# Designing an antibody against a Pseudomonas helix-turn-helix regulator

The target is a helix-turn-helix transcriptional regulator from Pseudomonas, possibly just one domain of it.

Target sequence: MVLLPGLSKPRRNRLAKAKALSEKELEVLRWARAGKTVWEISVIREVSQATVKHHLRNIYHKLGVSNRAHAVGEAVSRGLV

The site combines helical residues, including E27, R30, W31, E40, V43 and I44, with loop residues K36 and E46 to S48. The binder is an antibody Fv.

Starting design: VH: QVQLVQSGAEVKKPGSSVKVSCKASGGSLSYRNISWVRQAPGQGLEWMGWIRAADGSTNYAQKFQGRVIITADESSNTAYMELNSLKSEDTAVYYCAKRGRFGYSSSGETSGGALKIWGQGTMVTVSS VL: DIVLTQTPLSLPVSLGDQASISCRSSQSPLQNPFSTYLHWYLQKPGQSPKLLIYKISNRASGVPDRFSGSGSGTDFTLKISRVEAEDLGVYFCSQPLSLLEVTFGAGTKLELK

Predicted complex (target, then binder):
Amino acid sequence: MVLLPGLSKPRRNRLAKAKALSEKELEVLRWARAGKTVWEISVIREVSQATVKHHLRNIYHKLGVSNRAHAVGEAVSRGLV
Amino acid sequence: QVQLVQSGAEVKKPGSSVKVSCKASGGSLSYRNISWVRQAPGQGLEWMGWIRAADGSTNYAQKFQGRVIITADESSNTAYMELNSLKSEDTAVYYCAKRGRFGYSSSGETSGGALKIWGQGTMVTVSS
Amino acid sequence: DIVLTQTPLSLPVSLGDQASISCRSSQSPLQNPFSTYLHWYLQKPGQSPKLLIYKISNRASGVPDRFSGSGSGTDFTLKISRVEAEDLGVYFCSQPLSLLEVTFGAGTKLELK
């Protein structure tokens, strides 16, 4: 079974389902993978640093991770970015 | 849609300063990136720098470091470009422009960070 | 610094001709993470520049489909399939560097023969 954001459950329930990332969250994550700081992402996306941090926290919750390095690694392994 | 209206033409003497205004309407400057670009008569486009009104952060082209000051007043929704120690080579049309949003979608209104909305330009003539 | 080299600098055409304008960047995708953010502007006489193509090949709102952009790496091309009178003016390519610094090519003047 191919897991896509917002799509079906896996064939087995041994893996927690990943919640779908929004378009804004995917954009933030791609810039984070490119090594951009919160400040740089705020400039690129034209939002406050607080907004960028909020998106990152939502990404962490949706991917079941606790920090940026794990979020980037998990997203790459799942093919999200 | 944001619109950008600039102050009127100016005639200046060498060694003086000029301050051009760029008033936004139809949307707040806030965290939006406003650039300044100039064009000498018969010449190409030359990027000078940008500002974010919300926190006053700036980035200047190396050529203009030390001579350009870009500011913004969020309450009047206006950006300003001041160029000091004017020389005849500074005779140009000065534009403000708003960058489009970076994004991965090719549809909708993203413009990949391109300068999407331009002011009408302000002619600055530097002559003795 | 990025240097964007446009060729030709002047392109005389007849109406209805196909036109092709080149932009070459001095920095590869390895040197510039924004390299694919290559944009084209048209400046008609007496007017401000207007965005024509963004991110190599995407037409801005209201741009006719006779305009197309292509390219990869350091080499990019703008094509006009059938030149109309309203297409005359100066075409600039542009590419950002880190933190959205902007560089322009010198321009290509599209003019009647």
């Amino acid at each position: 079974m191919v897991l896509l954001p917002g799509l079906s459950k896996p064939r087995r329930n041994r893996l927690a389902k990943a919640k779908a990332l929004s378009e804004k969250e995917l954009e933030v994550l791609r810039w984070a993978r490119a090594g951009k700081t919160v400040w740089e992402i705020s400039v690129i996306r034209e939002v406050s640093q607080a907004t960028v941090k909020h998106h990152l926290r939502n990404i962490y919750h949706k991917l079941g991770v606790s920090n940026r390095a794990h979020a980037v690694g998990e997203a790459v392994s799942r093919g999200l970015v | 849609q944001v619109q950008l209206v600039q102050s009127g033409a100016e005639v200046k003497k060498p060694g003086s300063s000029v301050k051009v205004s760029c008033k936004a309407s139809g949307g707040s400057l806030s965290y939006r990136n406003i650039s300044w670009v100039r064009q000498a008569p018969g010449q190409g486009l030359e990027w000078m720098g940008w500002i974010r009104a919300a926190d006053g952060s700036t980035n200047y082209a190396q050529k203009f470091q030390g001579r350009v000051i870009i500011t913004a007043d969020e309450s009047s929704n206006t950006a300003y470009m001041e160029l000091n120690s004017l020389k005849s080579e500074d005779t140009a049309v000065y534009y403000c422009a708003k960058r489009g949003r970076f994004g991965y979608s090719s549809s909708g209104e993203t413009s990949g960070g391109a300068l999407k909305i331009w002011g009408q330009g302000t002619m600055v003539t530097v002559s003795s | 610094d990025i240097v964007l080299t446009q060729t030709p600098l002047s392109l005389p055409v007849s109406l209805g001709d196909q036109a092709s304008i080149s932009c070459r960047s001095s920095q590869s995708p390895l040197q510039n993470p924004f390299s694919t953010y290559l944009h084209w502007y048209l400046q008609k006489p007496g007017q401000s520049p207007k965005l024509l193509i963004y991110k190599i090949s995407n037409r801005a709102s209201g741009v006719p489909d006779r305009f197309s952009g292509s390219g990869s790496g350091t080499d990019f091309t703008l094509k006009i399939s059938r030149v109309e009178a309203e297409d005359l003016g100066v075409y600039f390519c542009s590419q950002p560097l880190s933190l959205l610094e902007v560089t322009f090519g010198a321009g290509t003047k599209l003019e009647l023969k």

H: and L: mark the binder's heavy and light chains; target residues have no prefix. Numbering runs sequentially along each chain. All structures and binding effects here are computed, not measured, and may be mistaken. Each mutant is made from, and compared with, the best design so far.

## Mutant 1

H:Y31 in CDR-H1 lies against E46, V47 and S48, H:R32 touches E46, and H:A114 has no stable contact. Do H:Y31N, H:R32F and H:A114P strengthen, weaken or preserve binding?

Prediction: They weaken it, so the starting design stays. None of the new residues holds the target, the pose moves, and H:N33 loses its backbone hydrogen bond to E46. Losing hold of this loop is the likely cost.

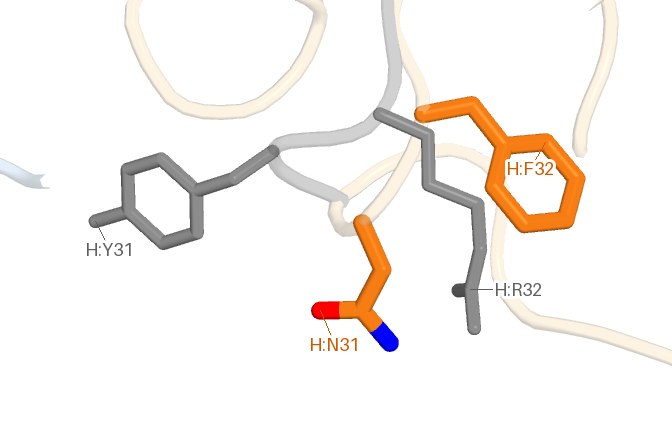
H:Y31N and H:R32F, with no target residue close enough to draw; close-ups show old side chains gray, new ones orange and target residues blue. Each close-up shows one of several predicted models, with close polar atoms joined by dashes; some don't hold up in repeat predictions, and the text doesn't count them.

## Mutant 2

H:N33 in CDR-H1 makes a backbone hydrogen bond to E46. Does H:N33L affect binding?

Prediction: It seems to: binding improves, making this the best design so far. Leucine keeps the bond and adds contact with V43, whose nonpolar side chain probably suits it better than asparagine.

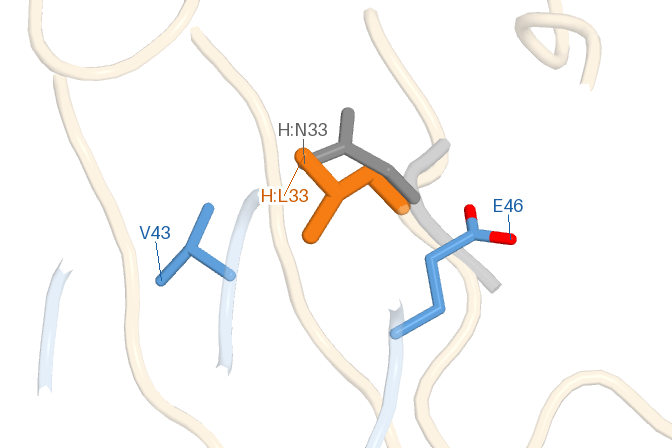
H:N33L beside V43 and E46.

## Mutant 3

H:Y31 covers E46 to S48. In CDR-H3, H:F102 rests on W31 and I44, while H:G108 has no lasting contact. How does binding shift, if at all, with H:Y31W, H:F102V and H:G108T?

Prediction: It shifts upward, and all three changes carry forward. Tryptophan covers the same loop residues, valine keeps only I44, and threonine stays off the target. The broader ring may pack better, but its contribution is not isolated.

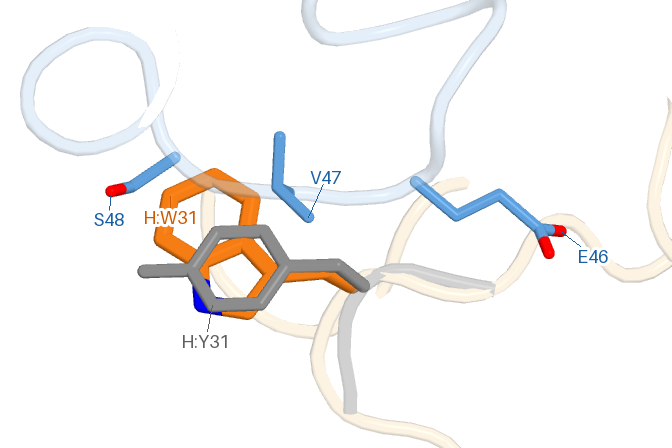
H:Y31W with E46, V47 and S48.

## Mutant 4

H:V102 touches I44, L:F34 in CDR-L1 touches W31 and I44, and L:L99 in CDR-L3 touches W39 and E40. What is the binding outcome of H:V102R, L:F34R and L:L99K?

Prediction: Improved binding, and this becomes the best design so far. H:R102 sits near R45, L:R34 against R30, and L:K99 on W39. Arginines beside arginines hardly explain a gain. The altered pose may: H:E109 now forms a salt bridge with R30, despite nearing E27, and L:L30 reaches W31.

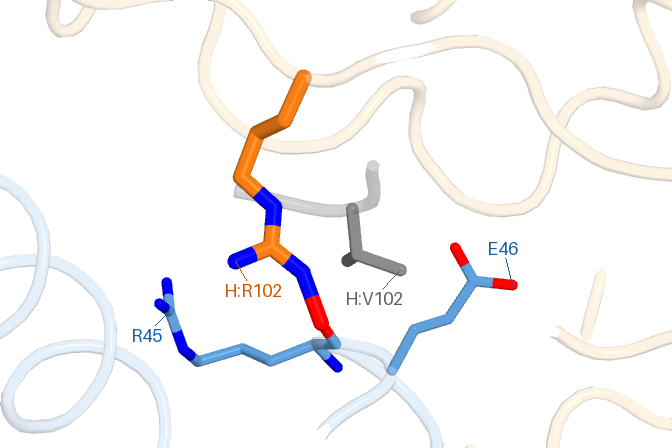
H:V102R with R45 and E46.

## Mutant 5

H:R32 touches E46, and L:P33 in CDR-L1 rests on R30 and R33. L:S98 in CDR-L3 touches K36 and hydrogen-bonds to E40. Do H:R32Q, L:P33E and L:S98E tighten or loosen the modelled complex?

Prediction: They loosen it and are dropped. Glutamine still meets E46, but L:E33 loses both arginines and L:E98 only grazes K36 and E40. Proline's packing and rigidity may be worth more here than a complementary charge.

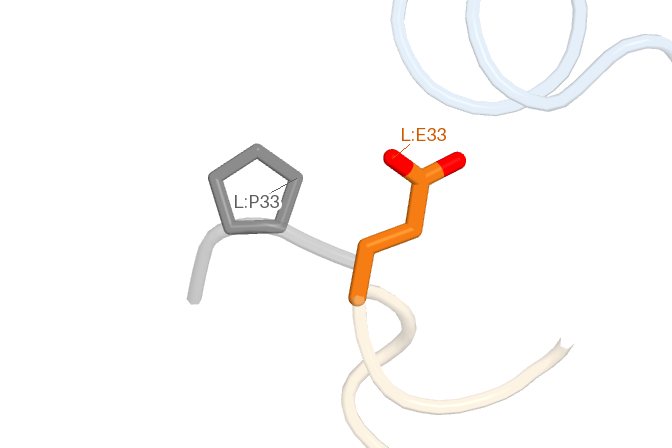
L:P33E, with no target residue close enough to draw.

## Mutant 6

H:R99 in CDR-H3 hydrogen-bonds to the backbone of V43 and I44 and forms a salt bridge with E46. H:R32 also touches E46; H:Y104 now has no stable contact. Can H:R32L, H:R99E and H:Y104T go in without losing binding?

Prediction: No, binding likely drops sharply, so they are discarded. Leucine still touches E46, but H:E99 brings a like charge to it and cannot donate arginine's hydrogen bonds. That reversal is the likeliest cause, and the pose moves too.

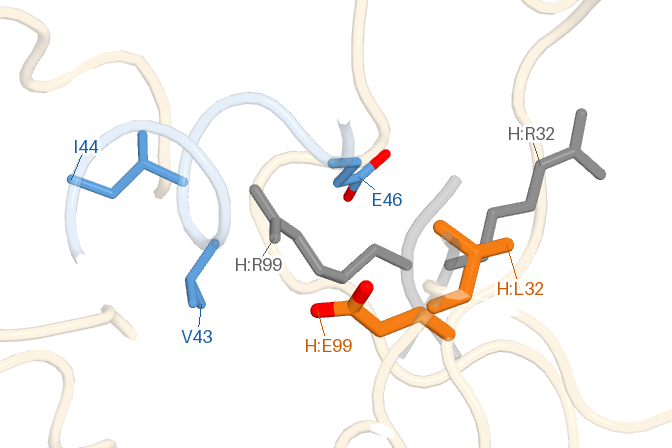
H:R99E and H:R32L with V43, I44 and E46.

## Mutant 7

H:R52 in CDR-H2 hydrogen-bonds to S42, H:R102 lies near R45, and H:E109 in CDR-H3 touches E27 and pairs with R30. What is the best estimate for H:R52V, H:R102W and H:E109K: stronger, weaker or preserved binding?

Prediction: Much weaker, and the mutant is set aside. No reliable pose emerges, so any explanation is tentative. Valine cannot make the side-chain bond to S42, and lysine would repel R30.

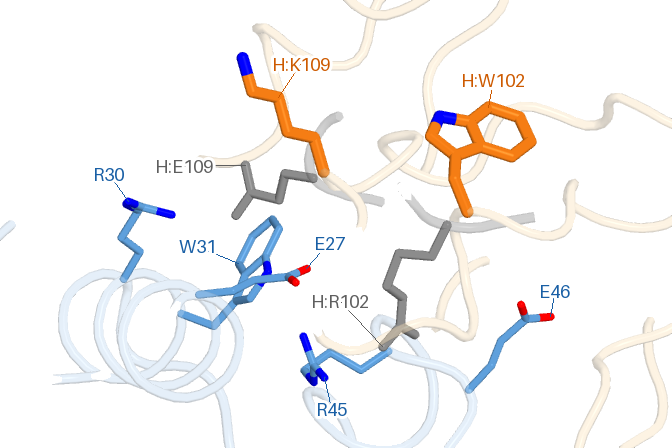
H:R102W and H:E109K laid onto the earlier pose, with E27, R30, W31, R45 and E46.

## Mutant 8

L:S98 touches K36 and hydrogen-bonds to E40. Does L:S98E alone affect binding?

Prediction: It doesn't appear to, so serine stays. Glutamate forms a salt bridge with K36, but the bond to E40 goes, as does the H:R99 salt bridge with E46. Gains and losses plausibly cancel. This change alone therefore does not account for mutant 5.

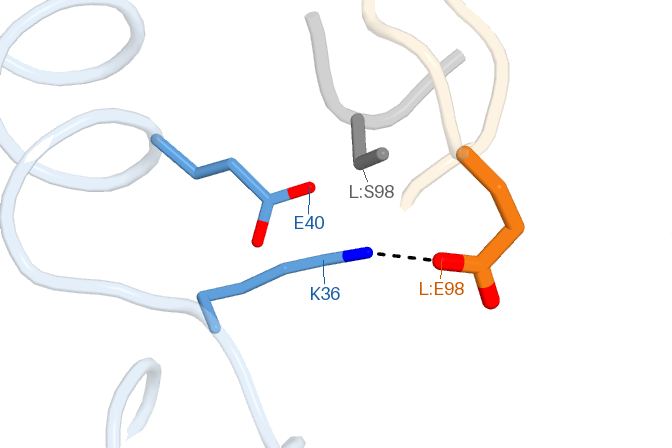
L:S98E with K36 and E40.

## Mutant 9

H:R99 holds V43, I44 and E46, L:L30 in CDR-L1 lies against W31 and I44, and L:K99 touches W39. Which way, if any, does binding shift with H:R99M, L:L30Y and L:K99F?

Prediction: It shifts far downward, and none is kept. In a displaced pose, methionine only brushes E46, tyrosine leaves the target, and phenylalanine meets K36 and E40. Losing a polar anchor and a nonpolar contact together probably explains the fall.

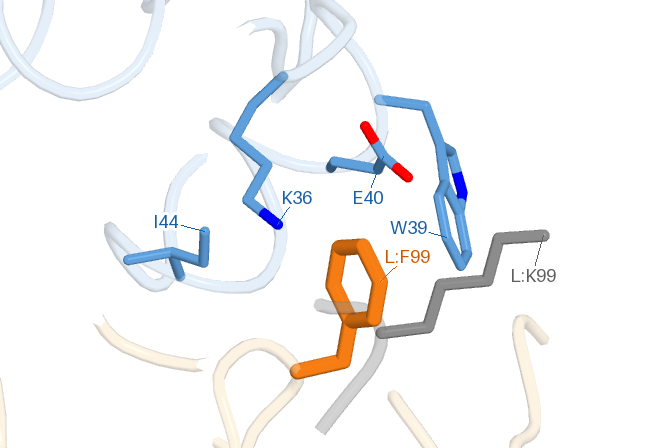
L:K99F with K36, W39, E40 and I44.

## Mutant 10

H:E109 pairs with R30, L:N32 in CDR-L1 touches R30 and W31, and L:L100 in CDR-L3 covers V43 and I44. How would you characterise binding with H:E109K, L:N32I and L:L100W?

Prediction: Severely impaired, and the mutant is discarded. The model finds no trustworthy pose. H:E109K is shared with mutant 7, which makes repulsion from R30 a suspect, though tryptophan might also crowd V43 and I44.

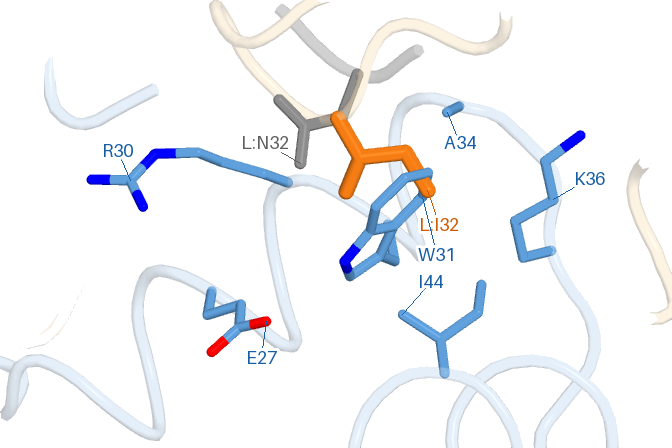
L:N32I laid onto the earlier pose, with E27, R30, W31, A34, K36 and I44.

## Mutant 11

H:R102 sits close to the like-charged R45. In the model, does H:R102Y tighten or loosen the complex?

Prediction: It loosens the complex, so arginine stays. Tyrosine settles on W31 and I44, but the pose changes, L:L30 loses those same residues, and L:P33 loses R33. The ring seems to compete with the light chain for one patch.

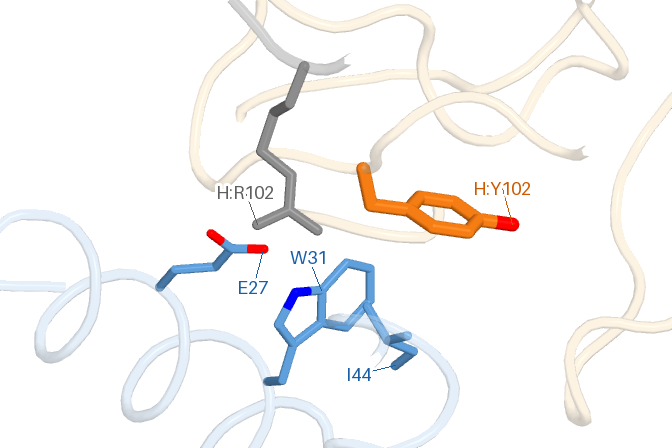
H:R102Y with E27, W31 and I44.

## Mutant 12

L:N32 touches R30 and W31, L:Y37 in CDR-L1 rests on W31, and L:S98 meets K36 and E40. Will binding hold with L:N32D, L:Y37K and L:S98D?

Prediction: No, it likely falls steeply, and the changes are dropped. L:D32 and L:K37 lose the target, and L:D98 scarcely reaches K36. As the pose moves, L:L30 also leaves W31 and I44. Charged side chains are probably poor partners for the W31 ring here.

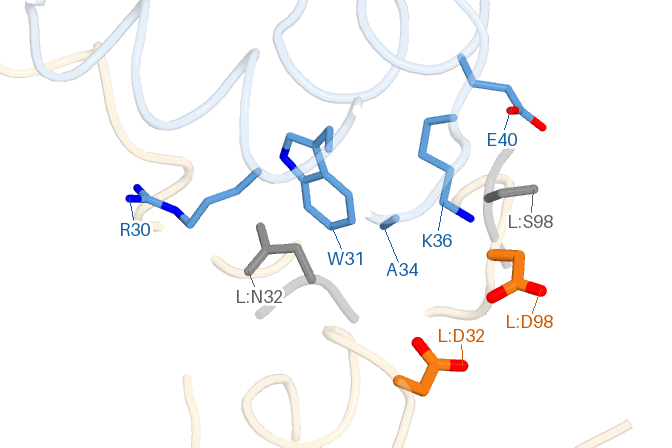
L:S98D and L:N32D with R30, W31, A34, K36 and E40.

## Mutant 13

In CDR-H3, H:R99 holds V43, I44 and E46, H:Y104 has no stable contact, and H:S106 grazes E23. Would you estimate that H:R99H, H:Y104R and H:S106Y strengthen, weaken or preserve binding?

Prediction: They weaken it greatly and are not kept. Histidine hardly reaches E46, the other two stay off the target, and H:L33 loses its bond to E46. Shorter and mostly uncharged, histidine seems unable to replace arginine.

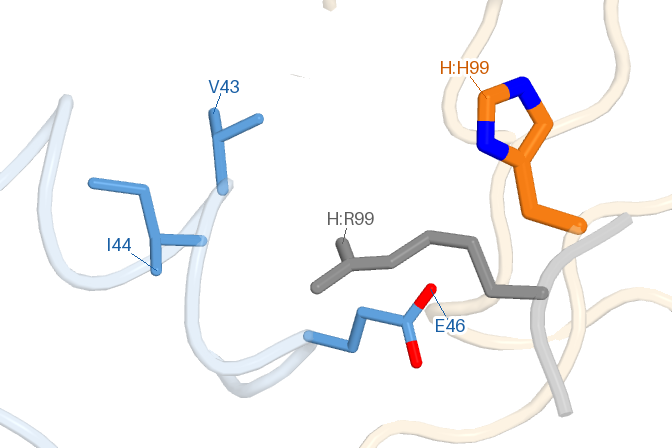
H:R99H with V43, I44 and E46.

## Mutant 14

H:L33 makes a backbone hydrogen bond to E46, H:Y104 is off the interface, and L:Y37 rests on W31. Do H:L33V, H:Y104T and L:Y37W affect binding?

Prediction: They don't appear to, and the best design so far stands. Valine keeps the bond and touches E46, threonine makes no stable contact, and tryptophan covers W31 and I44. L:P33 loses R30 and R33, perhaps offsetting the extra packing.

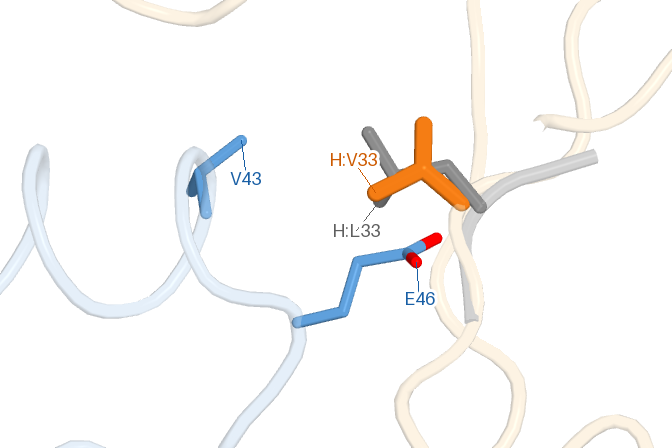
H:L33V with V43 and E46.

## Mutant 15

H:R99 holds V43, I44 and E46, nearby H:T110 brushes E27, I44 and R45, and L:S98 meets K36 and E40. Does binding shift with H:R99I, H:T110V and L:S98D?

Prediction: It shifts far downward, so they are discarded. Isoleucine touches E46, valine touches R45, and aspartate pairs with K36. H:R32 takes over the salt bridge to E46, yet the H:R99 bonds to the target's backbone are gone. Charge pairing alone apparently cannot compensate.

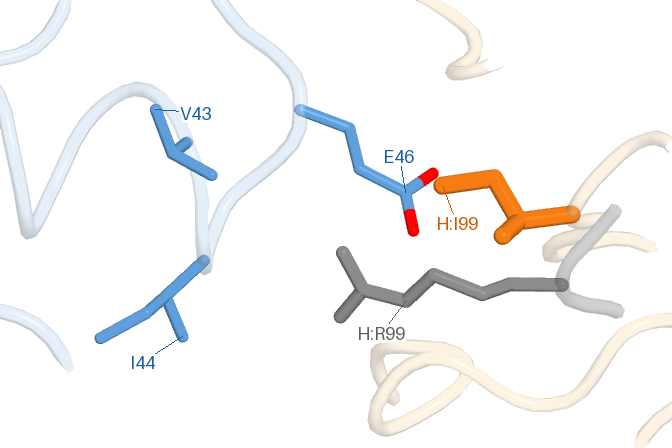
H:R99I with V43, I44 and E46.

## Mutant 16

H:W31 lies against V47 and S48, H:R102 is near R45, and H:E109 touches E27 and pairs with R30. What outcome follows from H:W31N, H:R102Y and H:E109Y?

Prediction: Essentially unchanged binding, so nothing carries forward. Asparagine keeps V47, and H:Y109 touches E27, giving up a salt bridge but also a repulsion. Unlike in mutant 11, H:Y102 stays off the target, which may be why it is tolerated.

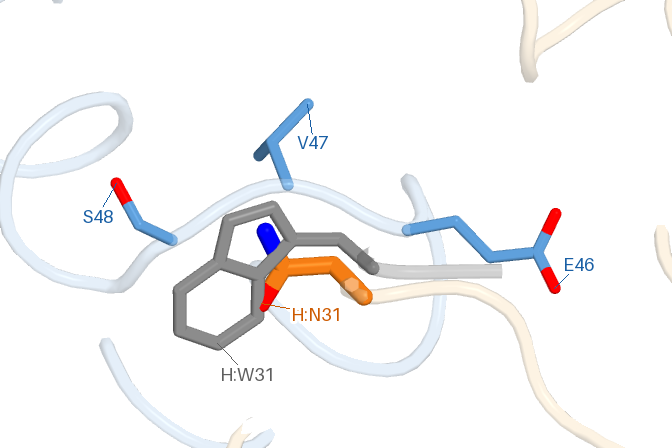
H:W31N with E46, V47 and S48.

## Mutant 17

H:R52 bonds to S42, H:R99 holds V43, I44 and E46, and L:S98 meets K36 and E40. Do H:R52I, H:R99Y and L:S98E tighten or loosen the computed complex?

Prediction: They loosen it drastically and are dropped. No dependable pose is found. Since L:S98E is neutral alone, losing the two arginines is the likelier cause.

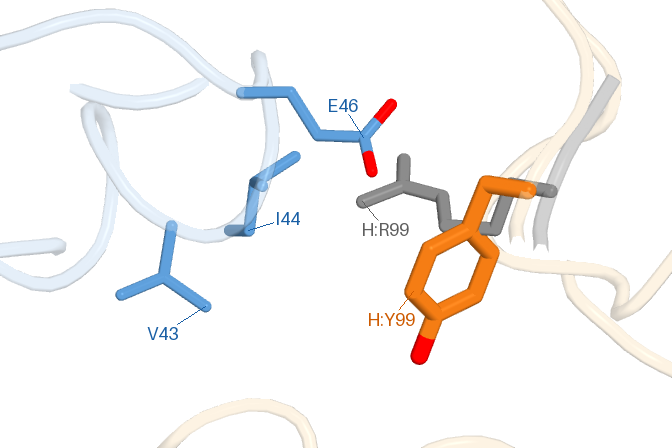
H:R99Y laid onto the earlier pose, with V43, I44 and E46.

## The final design

Mutant 4 is the overall best, carrying H:Y31W, H:N33L, H:F102R, H:G108T, L:F34R and L:L99K. It is predicted to bind far better than the start, with moderate confidence in the interface.

Final sequence: VH: QVQLVQSGAEVKKPGSSVKVSCKASGGSLSWRLISWVRQAPGQGLEWMGWIRAADGSTNYAQKFQGRVIITADESSNTAYMELNSLKSEDTAVYYCAKRGRRGYSSSTETSGGALKIWGQGTMVTVSS VL: DIVLTQTPLSLPVSLGDQASISCRSSQSPLQNPRSTYLHWYLQKPGQSPKLLIYKISNRASGVPDRFSGSGSGTDFTLKISRVEAEDLGVYFCSQPLSKLEVTFGAGTKLELK

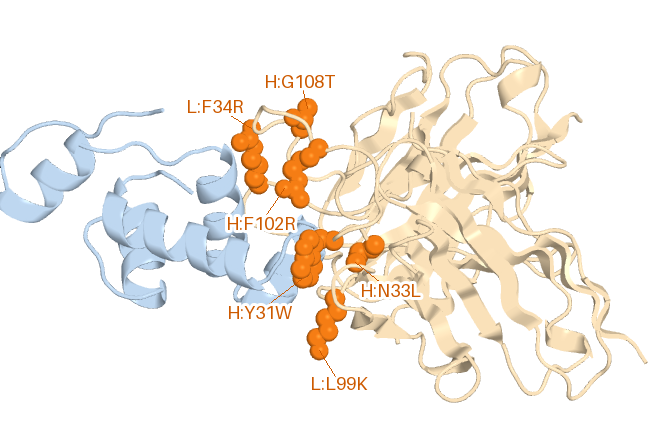
The final complex, with the target pale blue, the binder pale orange and side chains that differ from the start as orange spheres.

## What this target wants

The predictions favor arginine at H:99, reaching the backbone of V43 and I44 as well as E46. Every mutant replacing it fares far worse, though always with other changes. Its backbone bonds may matter most, since mutants 8 and 16 lose the salt bridge at no net cost. H:R52, bonded to S42, also looks worth keeping.

Along V43 to S48, the predictions favor a nonpolar side chain at H:33, where leucine gives the only gain traced to a single change. Tryptophan at H:31 and arginine at H:32 suit this stretch, on weaker evidence.

Around W31, V43 and I44, they favor leucines at L:30 and L:100 and an aromatic ring at L:37, with L:N32 and L:P33 alongside against R30. L:98 accepts serine or glutamate.

The models argue against lysine at H:109 facing R30, new charges at L:32 and L:37, and a ring at H:102 that displaces the light chain. An added contact seems to help only when the existing ones are not sacrificed for it.